The target is a type II toxin-antitoxin system RelE family toxin from Enterobacteriaceae.

Target sequence: MTYTVKFRDDALKEWLRLDKTIQQQFAKKLKKCSENPHIASAKLRGLKDCYKIKLRASGFRLVYQVIDDGNDSNLLIVFYVQIMPD

Starting antibody Fv, with heavy (H:) and light (L:) chains each numbered sequentially: VH: QVQLQESGPGLVAPSQSLSITCTVSGFSIDDAFMNWVRQPPGKGLEWLGMILGDVIIFYNSALKSRLSISKDNSKSQVFLKMNSLHTDDTARYYCARERHNGLAYWGQGTTLTVSS VL: DIVLTQSPASLSASVGETVTITCRASGNVYNLLAWYQQKQGKSPQLLVYYASKLADGVPSRFSGSGSGTQYSLKINSLQPDDFGSYYCQHSMSIPPTFGGGTKLEIK

Co-folded model of the target and the binder:
């Protein structure tokens, strides 16, 4: 079972500003996360069920929250997209 | 040598469902930006939705409750499904590949007529 | 949703003339704007992306310009093959809406 990927409106605006190559790299990572989104090594402290994806070579990162509905409405909500590398 | 070709039912009755297949050659759809667009007869273009990779899917909010986009990478096919059809859904339906924030490659489109 | 308003809605011109079609956006689209040509009975074809970059194979007599909310497509030295409909589209937000179109006819 896979989680449905959705974007919060402000994160969607930032996503649309990313280079298309960066979007493609994130899409591959998000596919893997949607299959198993609770990745302990990526979990953020102080935020409930939030995880980061970092593109190691380019330095971009994205943060998502996992919503486990229990009624097959399982979501992976992207709420932060970094549009400039650190 | 990039080619996209839509195939669909042509004529359907109101309240039924639409399924259109875009068959692609000359590039891999695995990480491509695949879009659906429609054009009612004599009218302009309306964007319906897009899929990037397997899980990034956006829909036109005016139609979101009726639309589903999916794909089969091994068959090089992208699918558009729409339920609860209305006569206003009569249009030519296109699939298109996006490059550089523009729809660079288009299929020839397939006509759907919704009529009783 | 961002609304794109094209003007003029229709235009008559002769071969060899220069024409300009405009596209006004209801909000800033940050040069995420494309132009398409559609000939009668055919699929649209990309002419310009990112406001000013020519798509592969598009003749240099086509040019796009603009920023913010105001964009233009210019066609120098019109050829017989240039007659048809033209559409702008933004990709700043979902849905990435199209303009209403401009029909370019031979005089």
């Amino acid at each position: 079972m896979t989680y449905t990927v959705k974007f919060r409106d402000d994160a969607l605006k930032e996503w649309l500003r990313l280079d298309k190559t960066i979007q493609q790299q994130f899409a591959k990572k998000l596919k893997k996360c949607s299959e198993n989104p609770h990745i302990a090594s990526a979990k953020l402290r102080g935020l409930k069920d939030c995880y980061k994806i970092k593109l190691r070579a380019s330095g971009f990162r994205l943060v998502y929250q996992v919503i486990d509905d229990g009624n097959d409405s399982n979501l992976l909500i992207v709420f932060y997209v970094q549009i400039m590398p650190d | 040598q990039v080619q996209l070709q839509e195939s669909g039912p042509g004529l359907v009755a109101p309240s039924q469902s639409l399924s259109i297949t875009c068959t692609v050659s000359g590039f891999s759809i695995d990480d491509a930006f695949m879009n659906w667009v429609r054009q009612p007869p004599g009218k302009g273009l309306e964007w319906l939705g897009m899929i990037l990779g397997d899980v990034i899917i956006f829909y036109n909010s005016a139609l979101k409750s009726r639309l589903s986009i999916s794909k089969d990478n091994s068959k090089s096919q992208v699918f558009l499904k729409m339920n609860s059809l209305h006569t206003d859904d009569t249009a030519r339906y296109y699939c298109a590949r996006e490059r550089h924030n523009g729809l660079a490659y288009w299929g020839q489109g397939t006509t759907l007529t919704v009529s009783s | 949703d961002i609304v794109l308003t094209q003007s003029p809605a229709s235009l008559s011109a002769s071969v060899g003339e220069t024409v300009t079609i405009t596209c006004r956006a209801s909000g800033n689209v940050y040069n995420l704007l494309a132009w398409y040509q559609q000939k009668q009975g055919k699929s649209p074809q990309l002419l310009v992306y990112y406001a000013s970059k020519l798509a592969d194979g598009v003749p240099s007599r086509f040019s796009g310009s603009g920023s913010g909310t105001q964009y233009s497509l210019k066609i120098n030295s019109l050829q017989p093959d240039d007659f048809g409909s033209y559409y702008c589209q933004h990709s700043m937000s979902i849905p990435p809406t199209f303009g209403g179109g401009t029909k370019l006819e031979i005089k």

Every structure and every effect on binding described here is computed, not measured.

Q: What happens when H:Phe58, in CDR-H2, changes to Arg?

A: The candidate is expected to be a much weaker binder. In the parent sequence, the phenyl ring rests against the target's Phe7, Leu12 and Trp15, a hydrophobic patch where a strand meets a helix. With Arg, no reliable binding arrangement emerges. A flexible, charged side chain is probably a poor substitute for a flat ring on so nonpolar a surface.

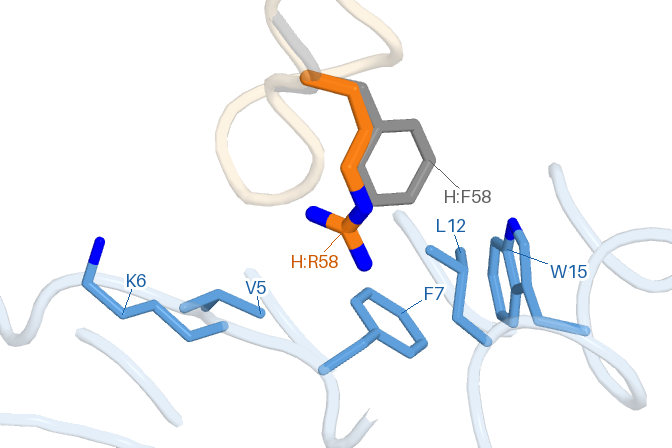
H:Phe58 to Arg, overlaid on the parent's pose near Phe7, Leu12 and Trp15, with the old side chain gray, the new one orange and target residues blue. Only one of the repeated predictions is pictured each time, with dashes for its possible hydrogen bonds; the text follows the consensus of the predictions, so the two can differ.

Q: How does H:Phe58 to Thr fare together with H:Glu98 to Asn?

A: The pair brings a large predicted loss, and the antibody cannot be placed with confidence. Thr is too small to cover the hydrophobic patch as Phe does, while neutral Asn cannot reproduce the salt bridge from H:Glu98, in CDR-H3, to the target's Lys20. Either or both could be responsible.

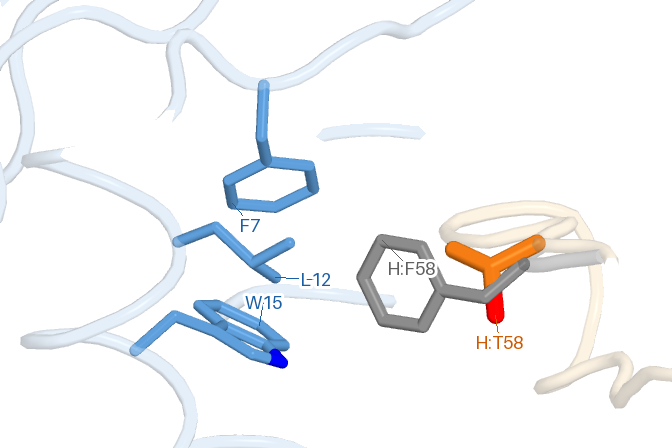
H:Phe58 to Thr, overlaid on the parent's pose beside the target's Phe7, Leu12 and Trp15.

Q: What does L:Leu32 to Ile do in CDR-L1?

A: It is predicted to be helpful, and this candidate becomes the parent sequence. Leu only grazes the target's Leu16, and Ile makes no consistent contact at all. Elsewhere, H:Asn101 gains a hydrogen bond to the target's Lys20. The benefit may be indirect, perhaps reflecting how the neighboring loops settle, since the new side chain's own contacts do not explain it.

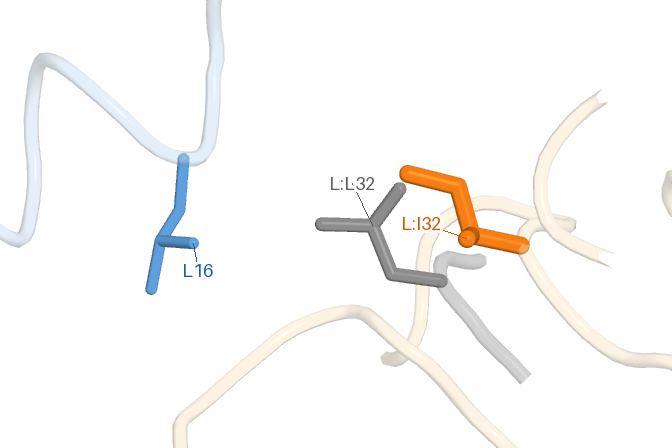
L:Leu32 to Ile, shown with the target's Leu16.

Q: What follows from H:Asp31 to Asn, in CDR-H1?

A: The calculation strongly disfavors it. In the current parent, Asp makes a backbone hydrogen bond to the target's Gln24 and lies against Lys28, forming a salt bridge. Asn keeps nearly the same shape but drops the charge, and the modelled complex becomes uncertain. This suggests that an acid suits the lysine-rich helix here.

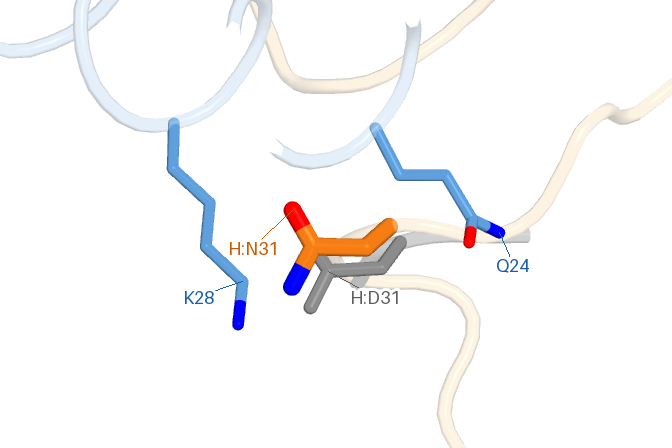
H:Asp31 to Asn, shown with the target's Gln24 and Lys28.

Q: What is the effect of H:Arg99 to Leu, in CDR-H3?

A: A large loss is predicted. Neither Arg nor Leu holds a steady contact with the target, so the contacts leave this result unexplained. An effect on the loop's shape is possible.

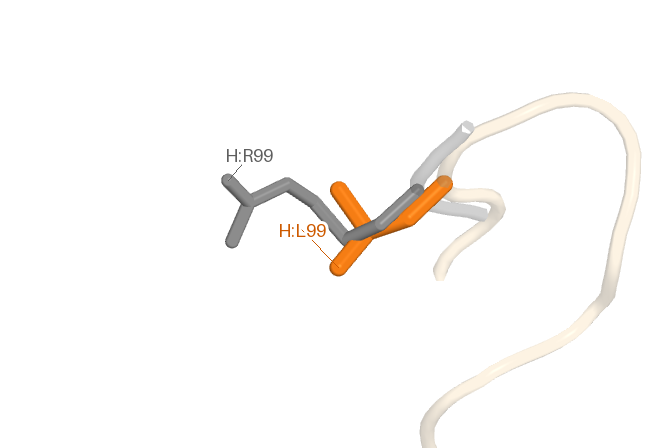
H:Arg99 to Leu, with no target residue near enough to be drawn.

Q: How about H:Val55 to Ala, in CDR-H2?

A: This candidate is expected to bind far more weakly. Val nestles against the target's Val5, on a strand, and Leu30 and Lys31, on a helix. Ala gives no dependable model of the complex, plausibly because a lone methyl group leaves that space underfilled.

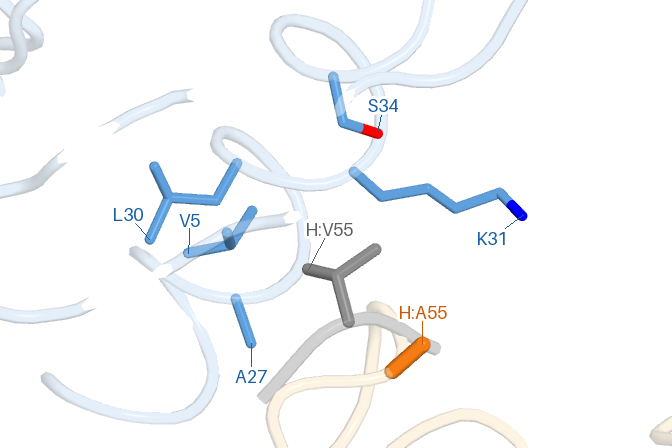
H:Val55 to Ala, overlaid on the parent's pose near the target's Val5, Leu30 and Lys31.

Q: And H:Asp54 to Gly combined with H:Val55 to Pro?

A: Together they are predicted to be very harmful, leaving the binding arrangement unresolved. Gly removes the side chain that lies along the target's Lys31 and pairs with its charge. Pro replaces the snug Val and restricts the backbone, just as Gly loosens it next door. Lost contacts and a reshaped loop are both plausible causes, and the substitutions cannot be judged separately.

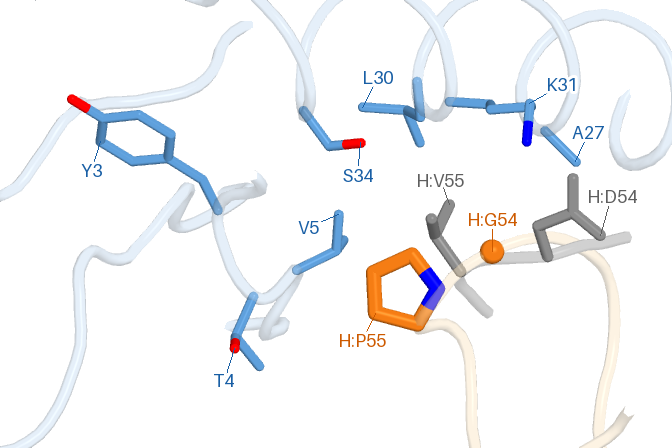
H:Asp54 to Gly and H:Val55 to Pro, overlaid on the parent's pose near the target's Val5, Leu30 and Lys31.

Q: What comes of L:Tyr30 to Glu, in CDR-L1?

A: The result is a predicted gain, and Glu is carried forward. Tyr has no lasting contact with the target, whereas Glu forms a salt bridge with its Arg17. The likely benefit is that a previously idle position now complements an exposed positive charge.

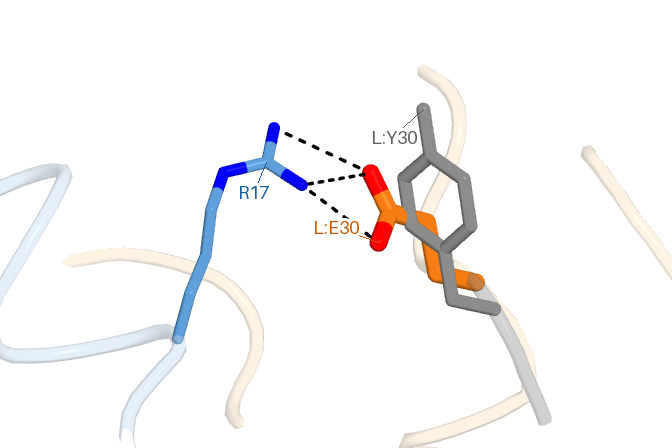
L:Tyr30 to Glu, shown with the target's Arg17.

Q: What happens with H:Glu98 to Trp?

A: It is heavily disfavored by the calculation, which finds no convincing placement for the antibody. Trp gives up the salt bridge to the target's Lys20 and adds a bulky ring. Both candidates lacking this acid have fared badly, consistent with the charge pair mattering, though crowding could also contribute here.

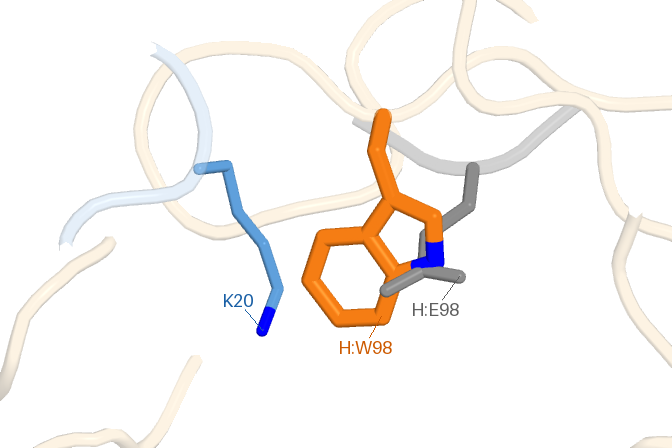
H:Glu98 to Trp, shown with the target's Lys20.

Q: How does H:Leu52 to Asp turn out, in CDR-H2?

A: We expect a much weaker binder. Leu sits against Gln23, Gln24 and Ala27 on the target helix, and with Asp there is no trustworthy model of the complex. None of those residues offers a positive charge, so Asp would probably lose contact with water without gaining an ionic partner. The target's many basic residues do not make an acid welcome everywhere.

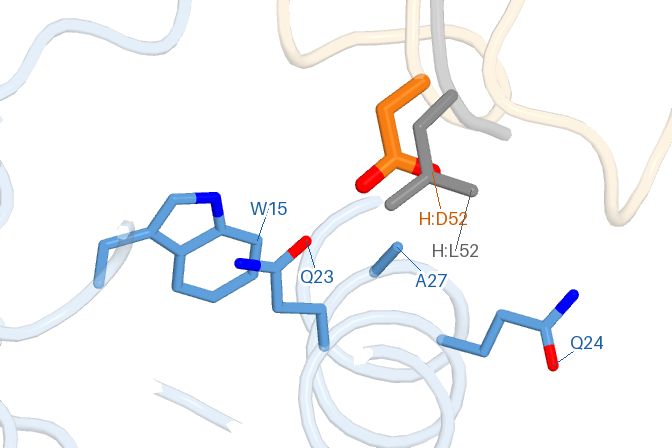
H:Leu52 to Asp, shown with the target's Trp15, Gln23, Gln24 and Ala27.

Q: What does H:Asn101 to Tyr bring to CDR-H3?

A: It brings a predicted loss, though a milder one. Asn hydrogen-bonds to the target's Lys20. Tyr instead leans on that lysine and hydrogen-bonds to the backbone of the target's Leu18, while H:Leu52 loses touch with Gln24. The larger ring may shift the fit enough to outweigh its new contacts.

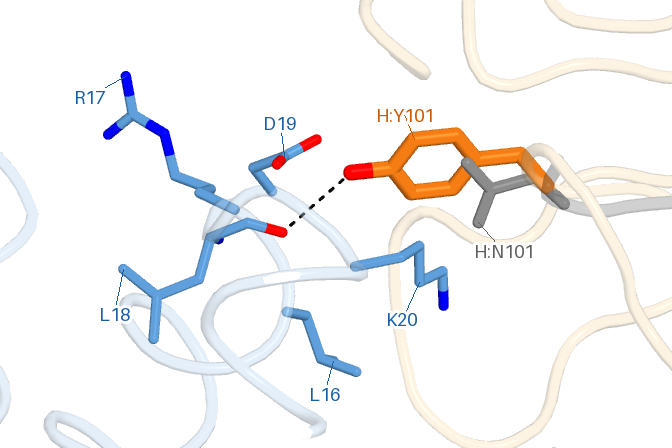
H:Asn101 to Tyr, shown with the target's Leu18 and Lys20.

Q: What about H:Arg99 to Ile together with L:Met92 to Ile?

A: This candidate is expected to be a stronger binder, and both substitutions enter the parent sequence. In CDR-L3, L:Met92 merely brushes the target's Leu16 and Arg17, whereas Ile settles against Arg17. H:Ile99, like Arg before it, has no regular contact with the target, and the hydrogen bond from H:Asn101 to Lys20 disappears. Closer packing on Arg17 may help, but neither substitution is tested alone. Nor do the contacts explain why this pair improves the prediction when Leu at H:99 worsens it.

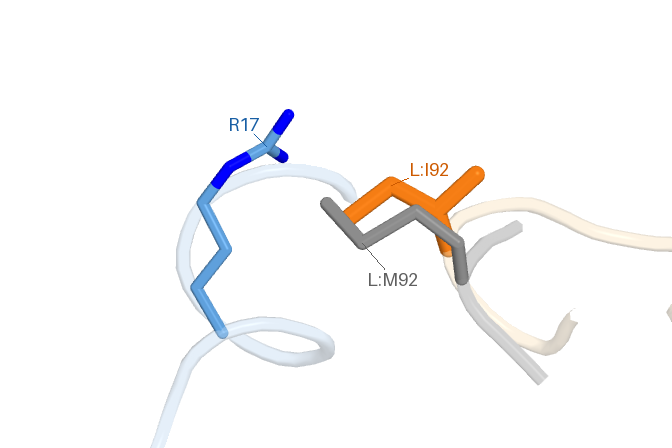
L:Met92 to Ile, shown with the target's Arg17.

Q: Where does H:Val55 to Tyr lead?

A: It leads to a large predicted loss, with no well-defined complex. The space beside the target's Val5, Leu30 and Lys31 probably cannot accommodate an aromatic ring. Taken with the Ala result, this points to a site that is selective about size in both directions.

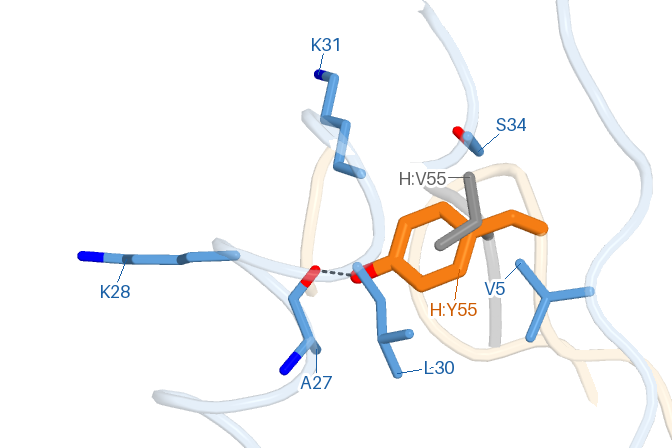
H:Val55 to Tyr, shown with the target's Val5, Leu30 and Lys31.

Q: What is the outcome of L:Ile32 to Tyr?

A: The calculation favors it, so Tyr joins the parent sequence. Where Ile makes no steady contact, Tyr packs against the target's Arg17, and aromatic rings are generally good partners for arginine. The longer reach probably accounts for the gain, which comes even though H:Asp31 loses its salt bridge to the target's Lys28.

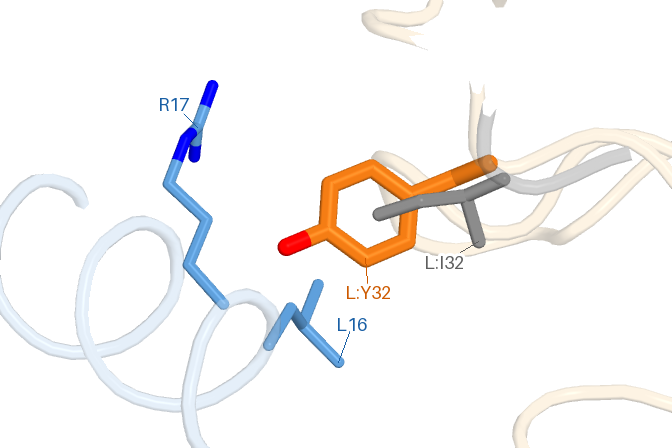
L:Ile32 to Tyr, shown with the target's Leu16 and Arg17.

Q: And what of L:Tyr32 to Arg?

A: It is predicted to be harmless but no better, and the parent keeps Tyr. Arg also lies against the target's Arg17 and adds a hydrogen bond to that residue's backbone. Repulsion between like charges may offset the added bond. Reaching Arg17 seems to matter more here than being aromatic.

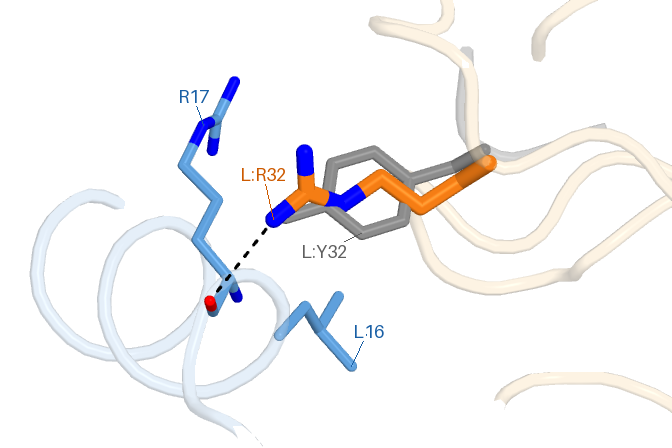
L:Tyr32 to Arg, shown with the target's Leu16 and Arg17.

The best design overall carries H:Arg99 to Ile, L:Tyr30 to Glu, L:Leu32 to Tyr (by way of Ile) and L:Met92 to Ile. It is expected to be a far stronger binder than the starting antibody, and its interface is modelled with confidence.

Final sequence: VH: QVQLQESGPGLVAPSQSLSITCTVSGFSIDDAFMNWVRQPPGKGLEWLGMILGDVIIFYNSALKSRLSISKDNSKSQVFLKMNSLHTDDTARYYCAREIHNGLAYWGQGTTLTVSS VL: DIVLTQSPASLSASVGETVTITCRASGNVENYLAWYQQKQGKSPQLLVYYASKLADGVPSRFSGSGSGTQYSLKINSLQPDDFGSYYCQHSISIPPTFGGGTKLEIK

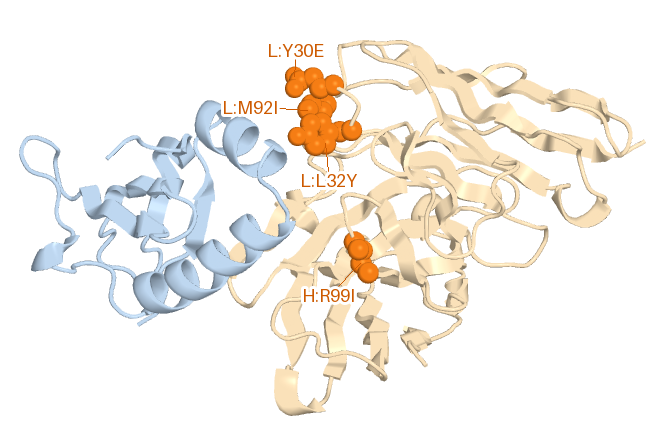
The whole final complex, with the target pale blue, the binder pale orange and side chains that differ from the start as orange spheres.

What, then, does this target want? The predictions favor a closely fitted hydrophobic core: an aromatic ring at H:58 against the target's Phe7, Leu12 and Trp15, a compact branched residue at H:55 against Val5, Leu30 and Lys31, and a nonpolar one at H:52 against Gln23 and Ala27. H:Phe33, H:Ile56 and L:Ile94 also pack against the target, though no candidate tests them.

Around that core, they favor acids facing the target's basic residues: H:Glu98 at Lys20, L:Glu30 at Arg17 and, on less direct evidence, H:Asp54 at Lys31. Asp is also preferred to Asn at H:31, although its salt bridge does not persist. The room for predicted improvement lies mainly around Arg17, which the final light chain engages with Glu30, Tyr32 and Ile92.

The calculations argue against adding charge at H:52 or H:58, shrinking or enlarging H:55, and putting bulky rings at H:98 or H:101. They also advise care at H:99, where a substitution can be costly without touching the target.